# Side-chain substitutions in a minibinder against RuvA

Target, Holliday junction branch migration complex subunit RuvA from the Parcubacteria group: MIAYLQGTIIFRGGDFVVLDANGVGYKVFLTEKTLSNLPKNDEFLKLYTYFHLREETAEIYGFLTYGELQLFETLNNVSGIGPRTALILSSFGSLEQLKAIIDRQDAKALQNIKGIGTKKLQKIALEITGKITEMGMRPSVLPAEEEAVGALISLGFSRQQAKAALADVAKEIQDPQERLKEALKLLGRYAK

Starting binder, 63 residues in three helices: MTLADIFYEFFRDGELFERLNAMRREFERNLREGRLSEEEKRLLYLGLDVLVDVMREEWERRQ

A model of the two together, with the target as the first chain:
Amino acid sequence: MIAYLQGTIIFRGGDFVVLDANGVGYKVFLTEKTLSNLPKNDEFLKLYTYFHLREETAEIYGFLTYGELQLFETLNNVSGIGPRTALILSSFGSLEQLKAIIDRQDAKALQNIKGIGTKKLQKIALEITGKITEMGMRPSVLPAEEEAVGALISLGFSRQQAKAALADVAKEIQDPQERLKEALKLLGRYAK
Amino acid sequence: MTLADIFYEFFRDGELFERLNAMRREFERNLREGRLSEEEKRLLYLGLDVLVDVMREEWERRQ
């Protein structure tokens, strides 16, 4: 669930802040990167938040951007990785940097990560690869069909292949990303 | 080898993890060596995101 919290910073700890929101102090855990980037004065701060509730635990994790929240959620959804471990992993900066550390099997960099075996690391690497792609998307000013053709060309399909595949997509499918997805499915089926 | 080529190889052999690793390496190479405009980078990100999603769905269908 995506939520937010906004308020004034009234206390800074080693790995958290306390935000005052309308007279209520919320303890919010942050990455080392986020703590370093916070305003130094009592300024109004808005954070994307993840609320972690378990039988004996109620913790709030905060992020400056939606992309950072997504990175945390991806890691926290891996079986055997809890929110404190996901927070530590997100502090390596990017999915690409974390993936490189995992691929190198850098024991020193990974020594603070509890309970993670080789197969779980491989699963994390797969989920990171998918999320790196999703996190890189930005809004477009191109017409939707030209955007889809351009995306296929960027992957290495010819212009003719791209246009033919998109022309074969059912007319009732009108969402541009769904049209691109269907075109790729057709291209996969044409492979022989 | 292009990302499209790796995509085709996945559809032939179903080796999701090996193909995703190859795609990551090729994607990183394109960003480093391609001298891409910001719009070209955005199109590459969009294309790769959808391509990976298609591969994951096909792999799950085959399980």
């Amino acid at each position: 669930m995506i939520a937010y919290l906004q308020g004034t910073i009234i206390f800074r700890g080693g790995d958290f802040v306390v935000l005052d929101a309308n007279g209520v102090g919320y303890k919010v855990f942050l990455t080392e990167k986020t703590l370093s980037n916070l305003p130094k004065n009592d300024e109004f701060l808005k954070l994307y938040t993840y609320f972690h509730l378990r039988e004996e635990t109620a913790e709030i994790y905060g992020f400056l951007t939606y992309g950072e929240l997504q990175l945390f959620e991806t890691l926290n959804n891996v079986s055997g990785i809890g929110p404190r471990t996901a927070l530590i992993l997100s502090s390596f900066g990017s999915l690409e940097q974390l993936k490189a550390i995992i691929d190198r099997q850098d024991a020193k960099a990974l020594q603070n990560i509890k309970g993670i075996g080789t197969k779980k690391l491989q699963k994390i690497a797969l989920e990171i690869t998918g999320k790196i792609t999703e996190m890189g998307m930005r809004p477009s000013v191109l017409p939707a069909e030209e955007e889809a053709v351009g995306a296929l060309i960027s992957l290495g399909f010819s212009r003719q292949q791209a246009k033919a595949a998109l022309a074969d997509v059912a007319k009732e499918i009108q969402d541009p990303q769904e049209r691109l997805k269907e075109a790729l499915k057709l291209l996969g089926r044409y492979a022989k | 080898m292009t990302l499209a080529d790796i995509f085709y190889e996945f559809f032939r052999d179903g080796e999701l993890f090996e193909r995703l690793n190859a795609m990551r390496r090729e994607f990183e190479r394109n960003l480093r060596e391609g001298r891409l405009s910001e719009e070209e980078k955005r199109l590459l990100y969009l294309g790769l995101d959808v391509l990976v999603d298609v591969m994951r769905e096909e792999w799950e269908r085959r399980q």

The binder's first helix began against target L155, G156, F157 and G188. Its third helix ran along target E147 to L155 and Q177 to K185, mixing nonpolar packing with salt bridges, while its second touched target K99, D103 and L126. All structures and binding effects described here were computed, and none was measured.

## T2F, L3F and F7Y

Binder T2, in the opening loop, touched target G156. In the first helix, L3 packed on target L155 and shared a backbone hydrogen bond with it, while F7 lay against F157, L184, L187 and G188. Predicted binding was essentially unchanged, so the starting design stayed. F2 only grazed L155, F3 kept the leucine's contacts, and Y7 traded L187 for a hydrogen bond to the L184 backbone.

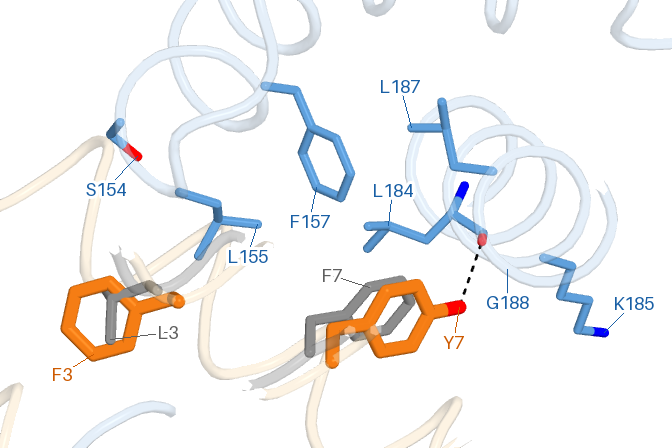
F7Y and L3F near target L155, F157, L184 and G188, with old side chains gray, new ones orange and target residues blue. Here and below, any dashes link polar atoms that lie close in one sampled model; the description keeps to bonds found in a majority of the models.

## D49V

Binder D49, in the third helix, touched target T133 and sat near the like-charged E134. The substitution left predicted binding about the same and was dropped. Valine removed the charge and packed on T133, E134 and M137, suggesting that the repulsion had cost little.

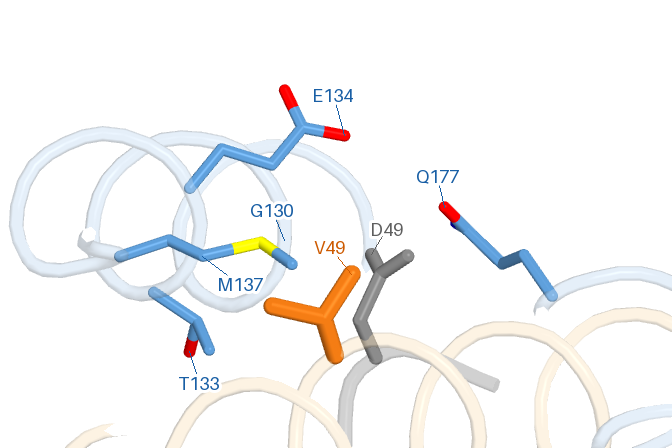
D49V beside target T133, E134 and M137.

## G47T

Binder G47, also in the third helix, lightly touched target A151, L155 and L184. Threonine reduced predicted binding. It packed on A151 and L155, but binder R42 lost its hydrogen bond to target S140. A branched side chain may have crowded this close approach between helices.

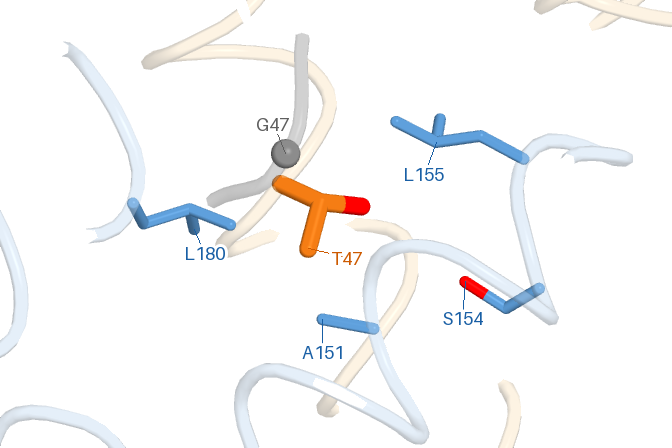
G47T facing target A151, S154 and L155.

## L3M

This mutant changed only the leucine lying against target L155. By the model it was more likely to bind, and it became the best design so far. Methionine kept the same packing and backbone hydrogen bond, so the contacts did not explain the gain, though its flexible chain may have fitted more easily.

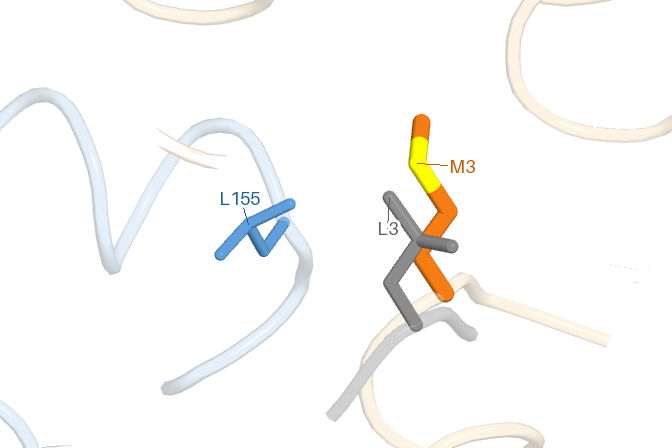
L3M next to target L155.

## M55K, W59R and E60L

Late in the binder's third helix, W59 packed on and hydrogen-bonded to target Q122, while M55 and E60 had no consistent partner. Predicted binding fell sharply, and the mutant was discarded. No reliable pose emerged. Replacing two large nonpolar residues with charged ones may have disturbed the binder's own packing, but the three effects could not be separated.

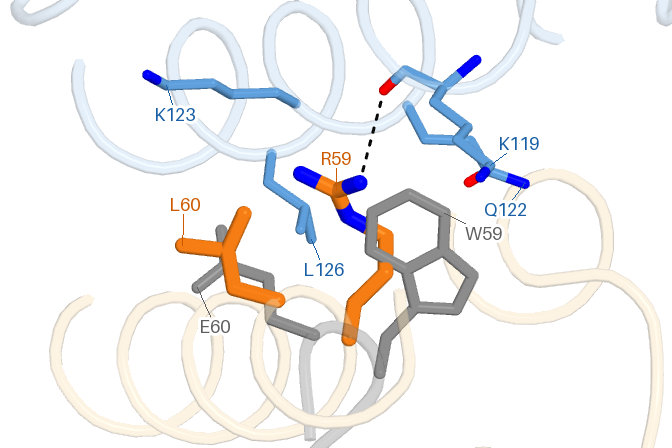
W59R and E60L with target K119, Q122, K123 and L126.

## F11N

Binder F11, in the first helix, rested on target G188. Asparagine made the design much less likely to bind, by the model. N11 found no stable partner, the pose shifted, and binder M3 and A4 lost their backbone hydrogen bonds to target L155. Glycine leaves the helix surface exposed, and a broad ring probably covered it better than a small amide.

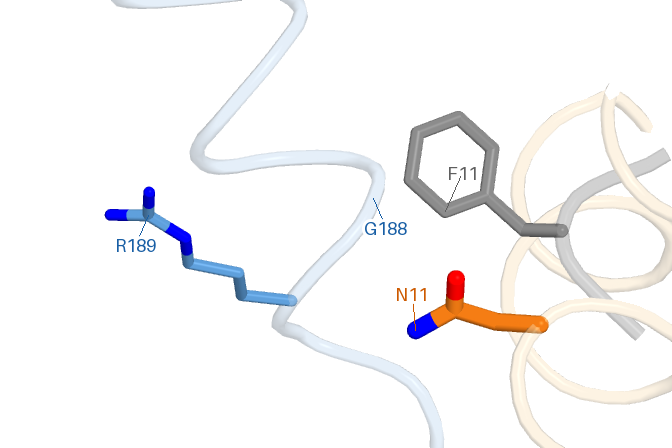
F11N by target G188 and R189.

## R24T

From the second helix, binder R24 formed a salt bridge with target D103. Predicted binding hardly moved, and the substitution was not kept. T24 made no lasting contact, so the bridge appeared dispensable.

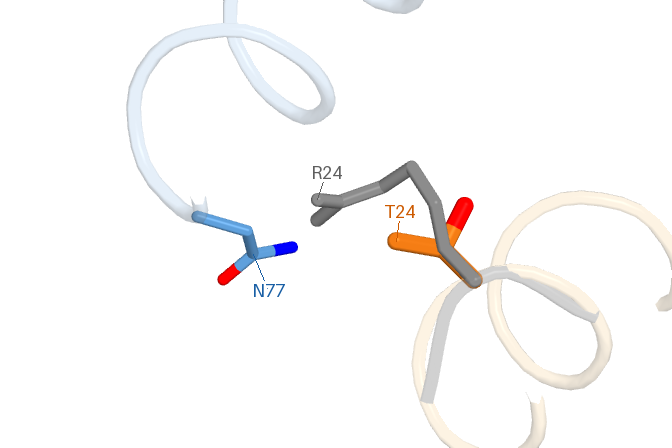
R24T near target N77, with the old binder laid onto the new pose.

## V52N

Binder V52, in the third helix, packed on target L126. The mutant was rejected, with predicted binding greatly reduced. The model could not place it with confidence. Asparagine is polar and a poor helix former, so it may have weakened both the contact and the helix.

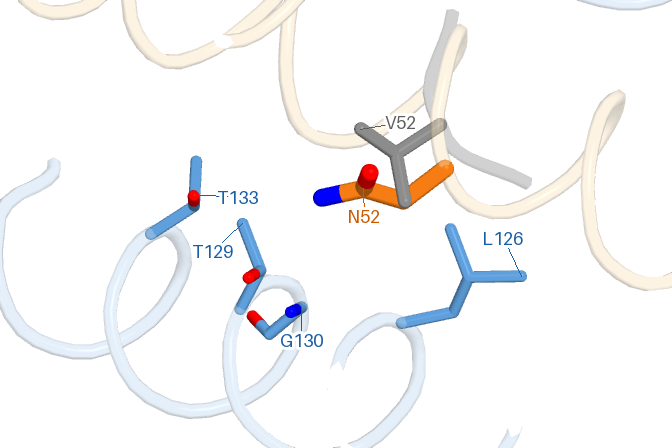
V52N with target L126, T129, G130 and T133.

## Q63Y

The binder's last residue, Q63, just brushed target K119. With tyrosine there, predicted binding was reduced, and glutamine stayed. Y63 had no regular target contact, and so small a contact change offered no clear explanation.

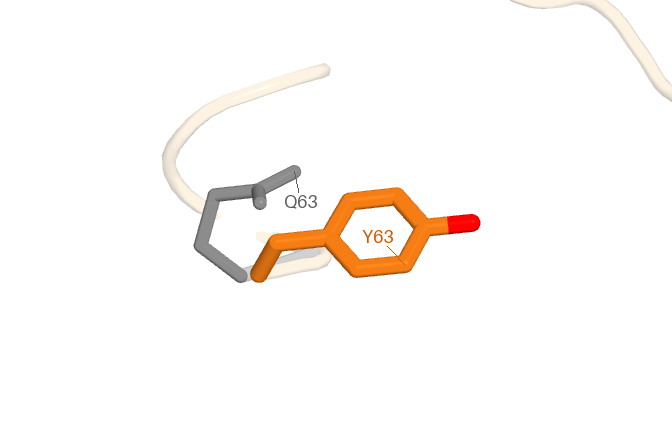
Q63Y, with the old binder laid onto the new pose and no target residue close enough to draw.

## V54E

In the third helix, binder V54 lay against target K181, L184 and K185. Glutamate caused a large drop in predicted binding and was not retained. No trustworthy pose remained. Despite the lysines' positive charge, valine had probably been packing on their carbon chains and on L184, where burying a carboxylate would be costly.

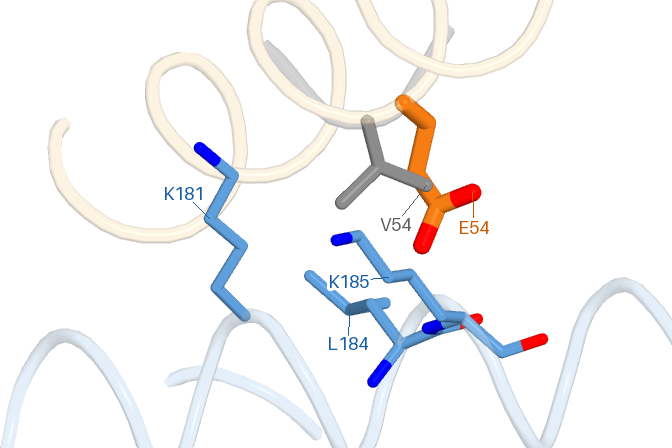
V54E by target K181, L184 and K185, with the mutant laid onto the earlier design's pose.

## Y8L, L46M and D49N

Binder Y8, in the first helix, packed on target F157 and A191 and hydrogen-bonded to Q161. In the third, L46 touched target E147, A151 and L180, and D49 touched T133. Together the substitutions improved predicted binding, and all three joined M3 in the best design so far. L8 gave up Q161 but added L187, M46 lay against E147 and Q177, and N49 hydrogen-bonded to T133. Better nonpolar fit or the neutral hydrogen bond may have helped, but none was tested alone.

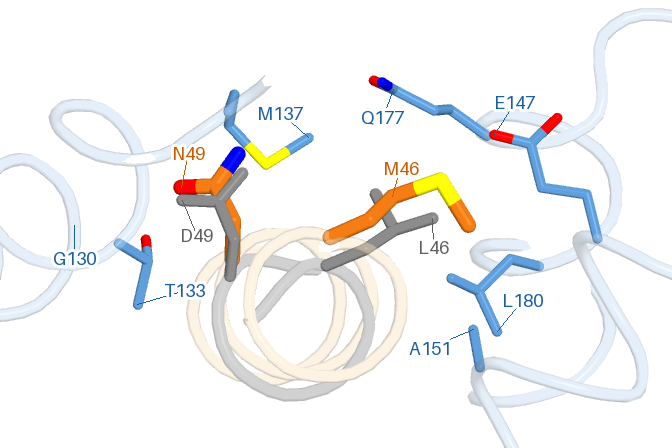
L46M and D49N among target T133, E147, A151, Q177 and L180.

## F7Q, Y45F and G47Y

Binder F7 packed on target F157, L184 and G188, Y45 in the third helix touched G136, and G47 grazed A151, L155 and L180. This mutant was far less likely to bind, by the model, and was set aside. Its pose was uncertain. Losing the ring at 7 or forcing one in at 47 could each have contributed.

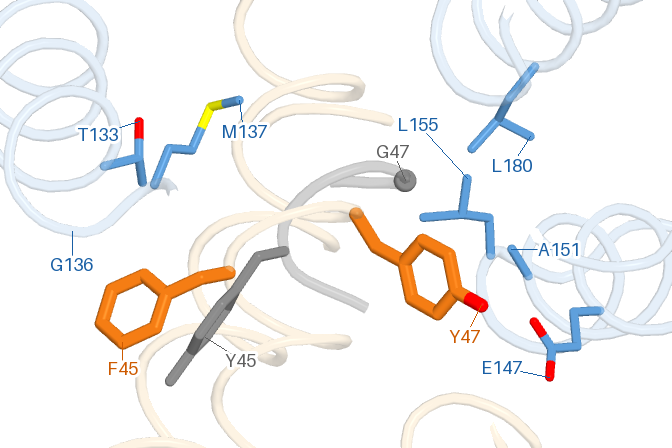
G47Y and Y45F with target G136, A151, L155 and L180.

## M3V, R25Y and G47R

Binder M3 held target L155, R25 in the second helix barely reached D103, and G47 again faced A151, L155 and L180. Predicted binding was reduced, so none was carried forward. In a different pose, V3 only skimmed L155, Y25 had no stable partner, and R47 packed on A151 and L155 and hydrogen-bonded to S154. Crowding at 47 would fit the earlier mutants, although the lost grip at 3 could also have mattered.

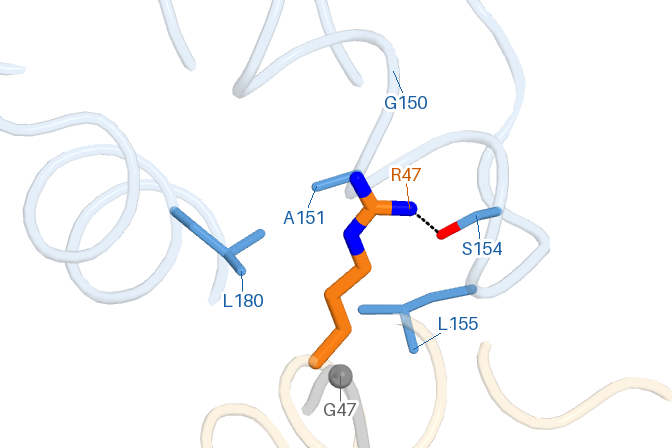
G47R near target A151, S154 and L155, with the old binder laid onto the new pose.

## T2N

Binder T2 rested on target G156. Asparagine made no appreciable difference to predicted binding, and threonine stayed. N2 lightly touched L155 and G156. Binder M3 lost its backbone hydrogen bond while R12 gained one to the backbone of target A191, perhaps an even trade.

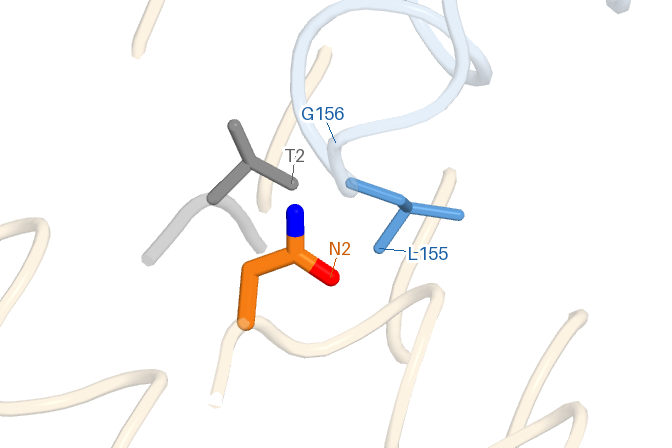
T2N beside target L155 and G156.

## L48Y

Binder L48, in the third helix, packed on target T133. Predicted binding improved with tyrosine, making this the best design so far. Y48 only brushed G130 and L155, and binder L8 lost its contact with target L187, so the contacts left the gain unexplained.

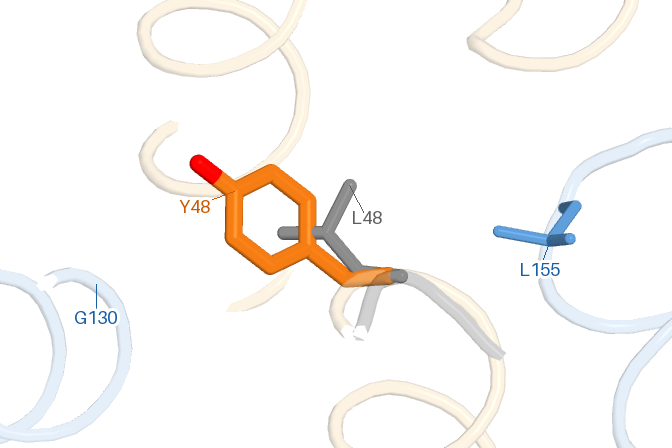
L48Y with target G130 and L155, the old binder laid onto the new pose.

## E60R

Binder E60, late in the third helix, had no consistent target contact. Reversing its charge left predicted binding about unchanged, and glutamate was kept. R60 also lacked a partner, although the pose shifted and brought the second helix against target E96 and A100.

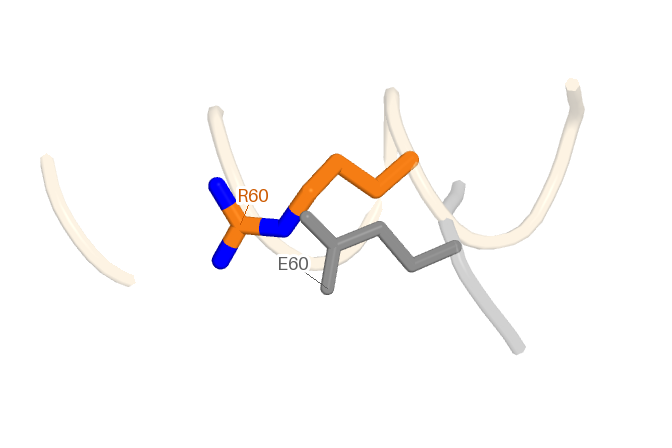
E60R, with no target residue close enough to draw.

## The final design

The best design overall carried L3M, Y8L, L46M, L48Y and D49N: MTMADIFLEFFRDGELFERLNAMRREFERNLREGRLSEEEKRLLYMGYNVLVDVMREEWERRQ

Its predicted binding was greatly improved over the start, and its interface was modelled with confidence.

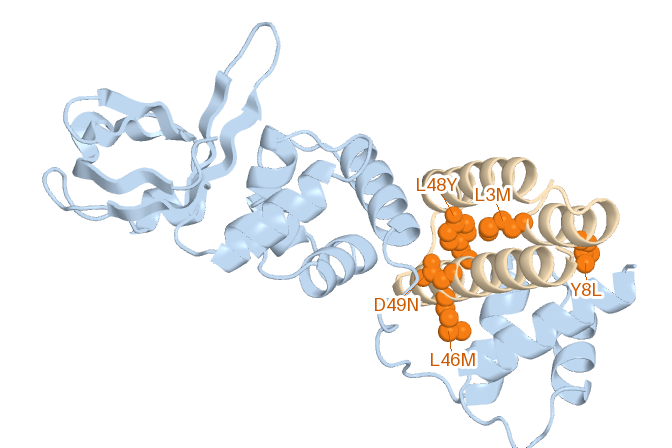
The final complex, with the target pale blue, the binder pale orange and side chains that differ from the start as orange spheres.

## What the predictions favored

The first and third helices carried the final interface. In the first, the predictions favored methionine at 3 against target L155, with backbone hydrogen bonds from binder positions 3 and 4, and nonpolar cover from F7, L8 and F11 over target F157, L184, G188 and A191.

In the third, binder L43, M46, V50, L51 and V54 packed along the target helices, flanked by salt bridges from binder R42 to target E147 and from binder E57 to target K181 and K185. Of these, only 46 and 54 were varied. Tyrosine was favored at 48 for unclear reasons, while L8, M46 and N49 were supported only as a group.

The predictions argued against asparagine at 11 or 52, a negative charge at 54, tyrosine at 63 and added bulk at G47, where only threonine was tested alone. Extra contacts did not by themselves improve predicted binding, and single substitutions at 2, 24, 49 and 60 made little difference.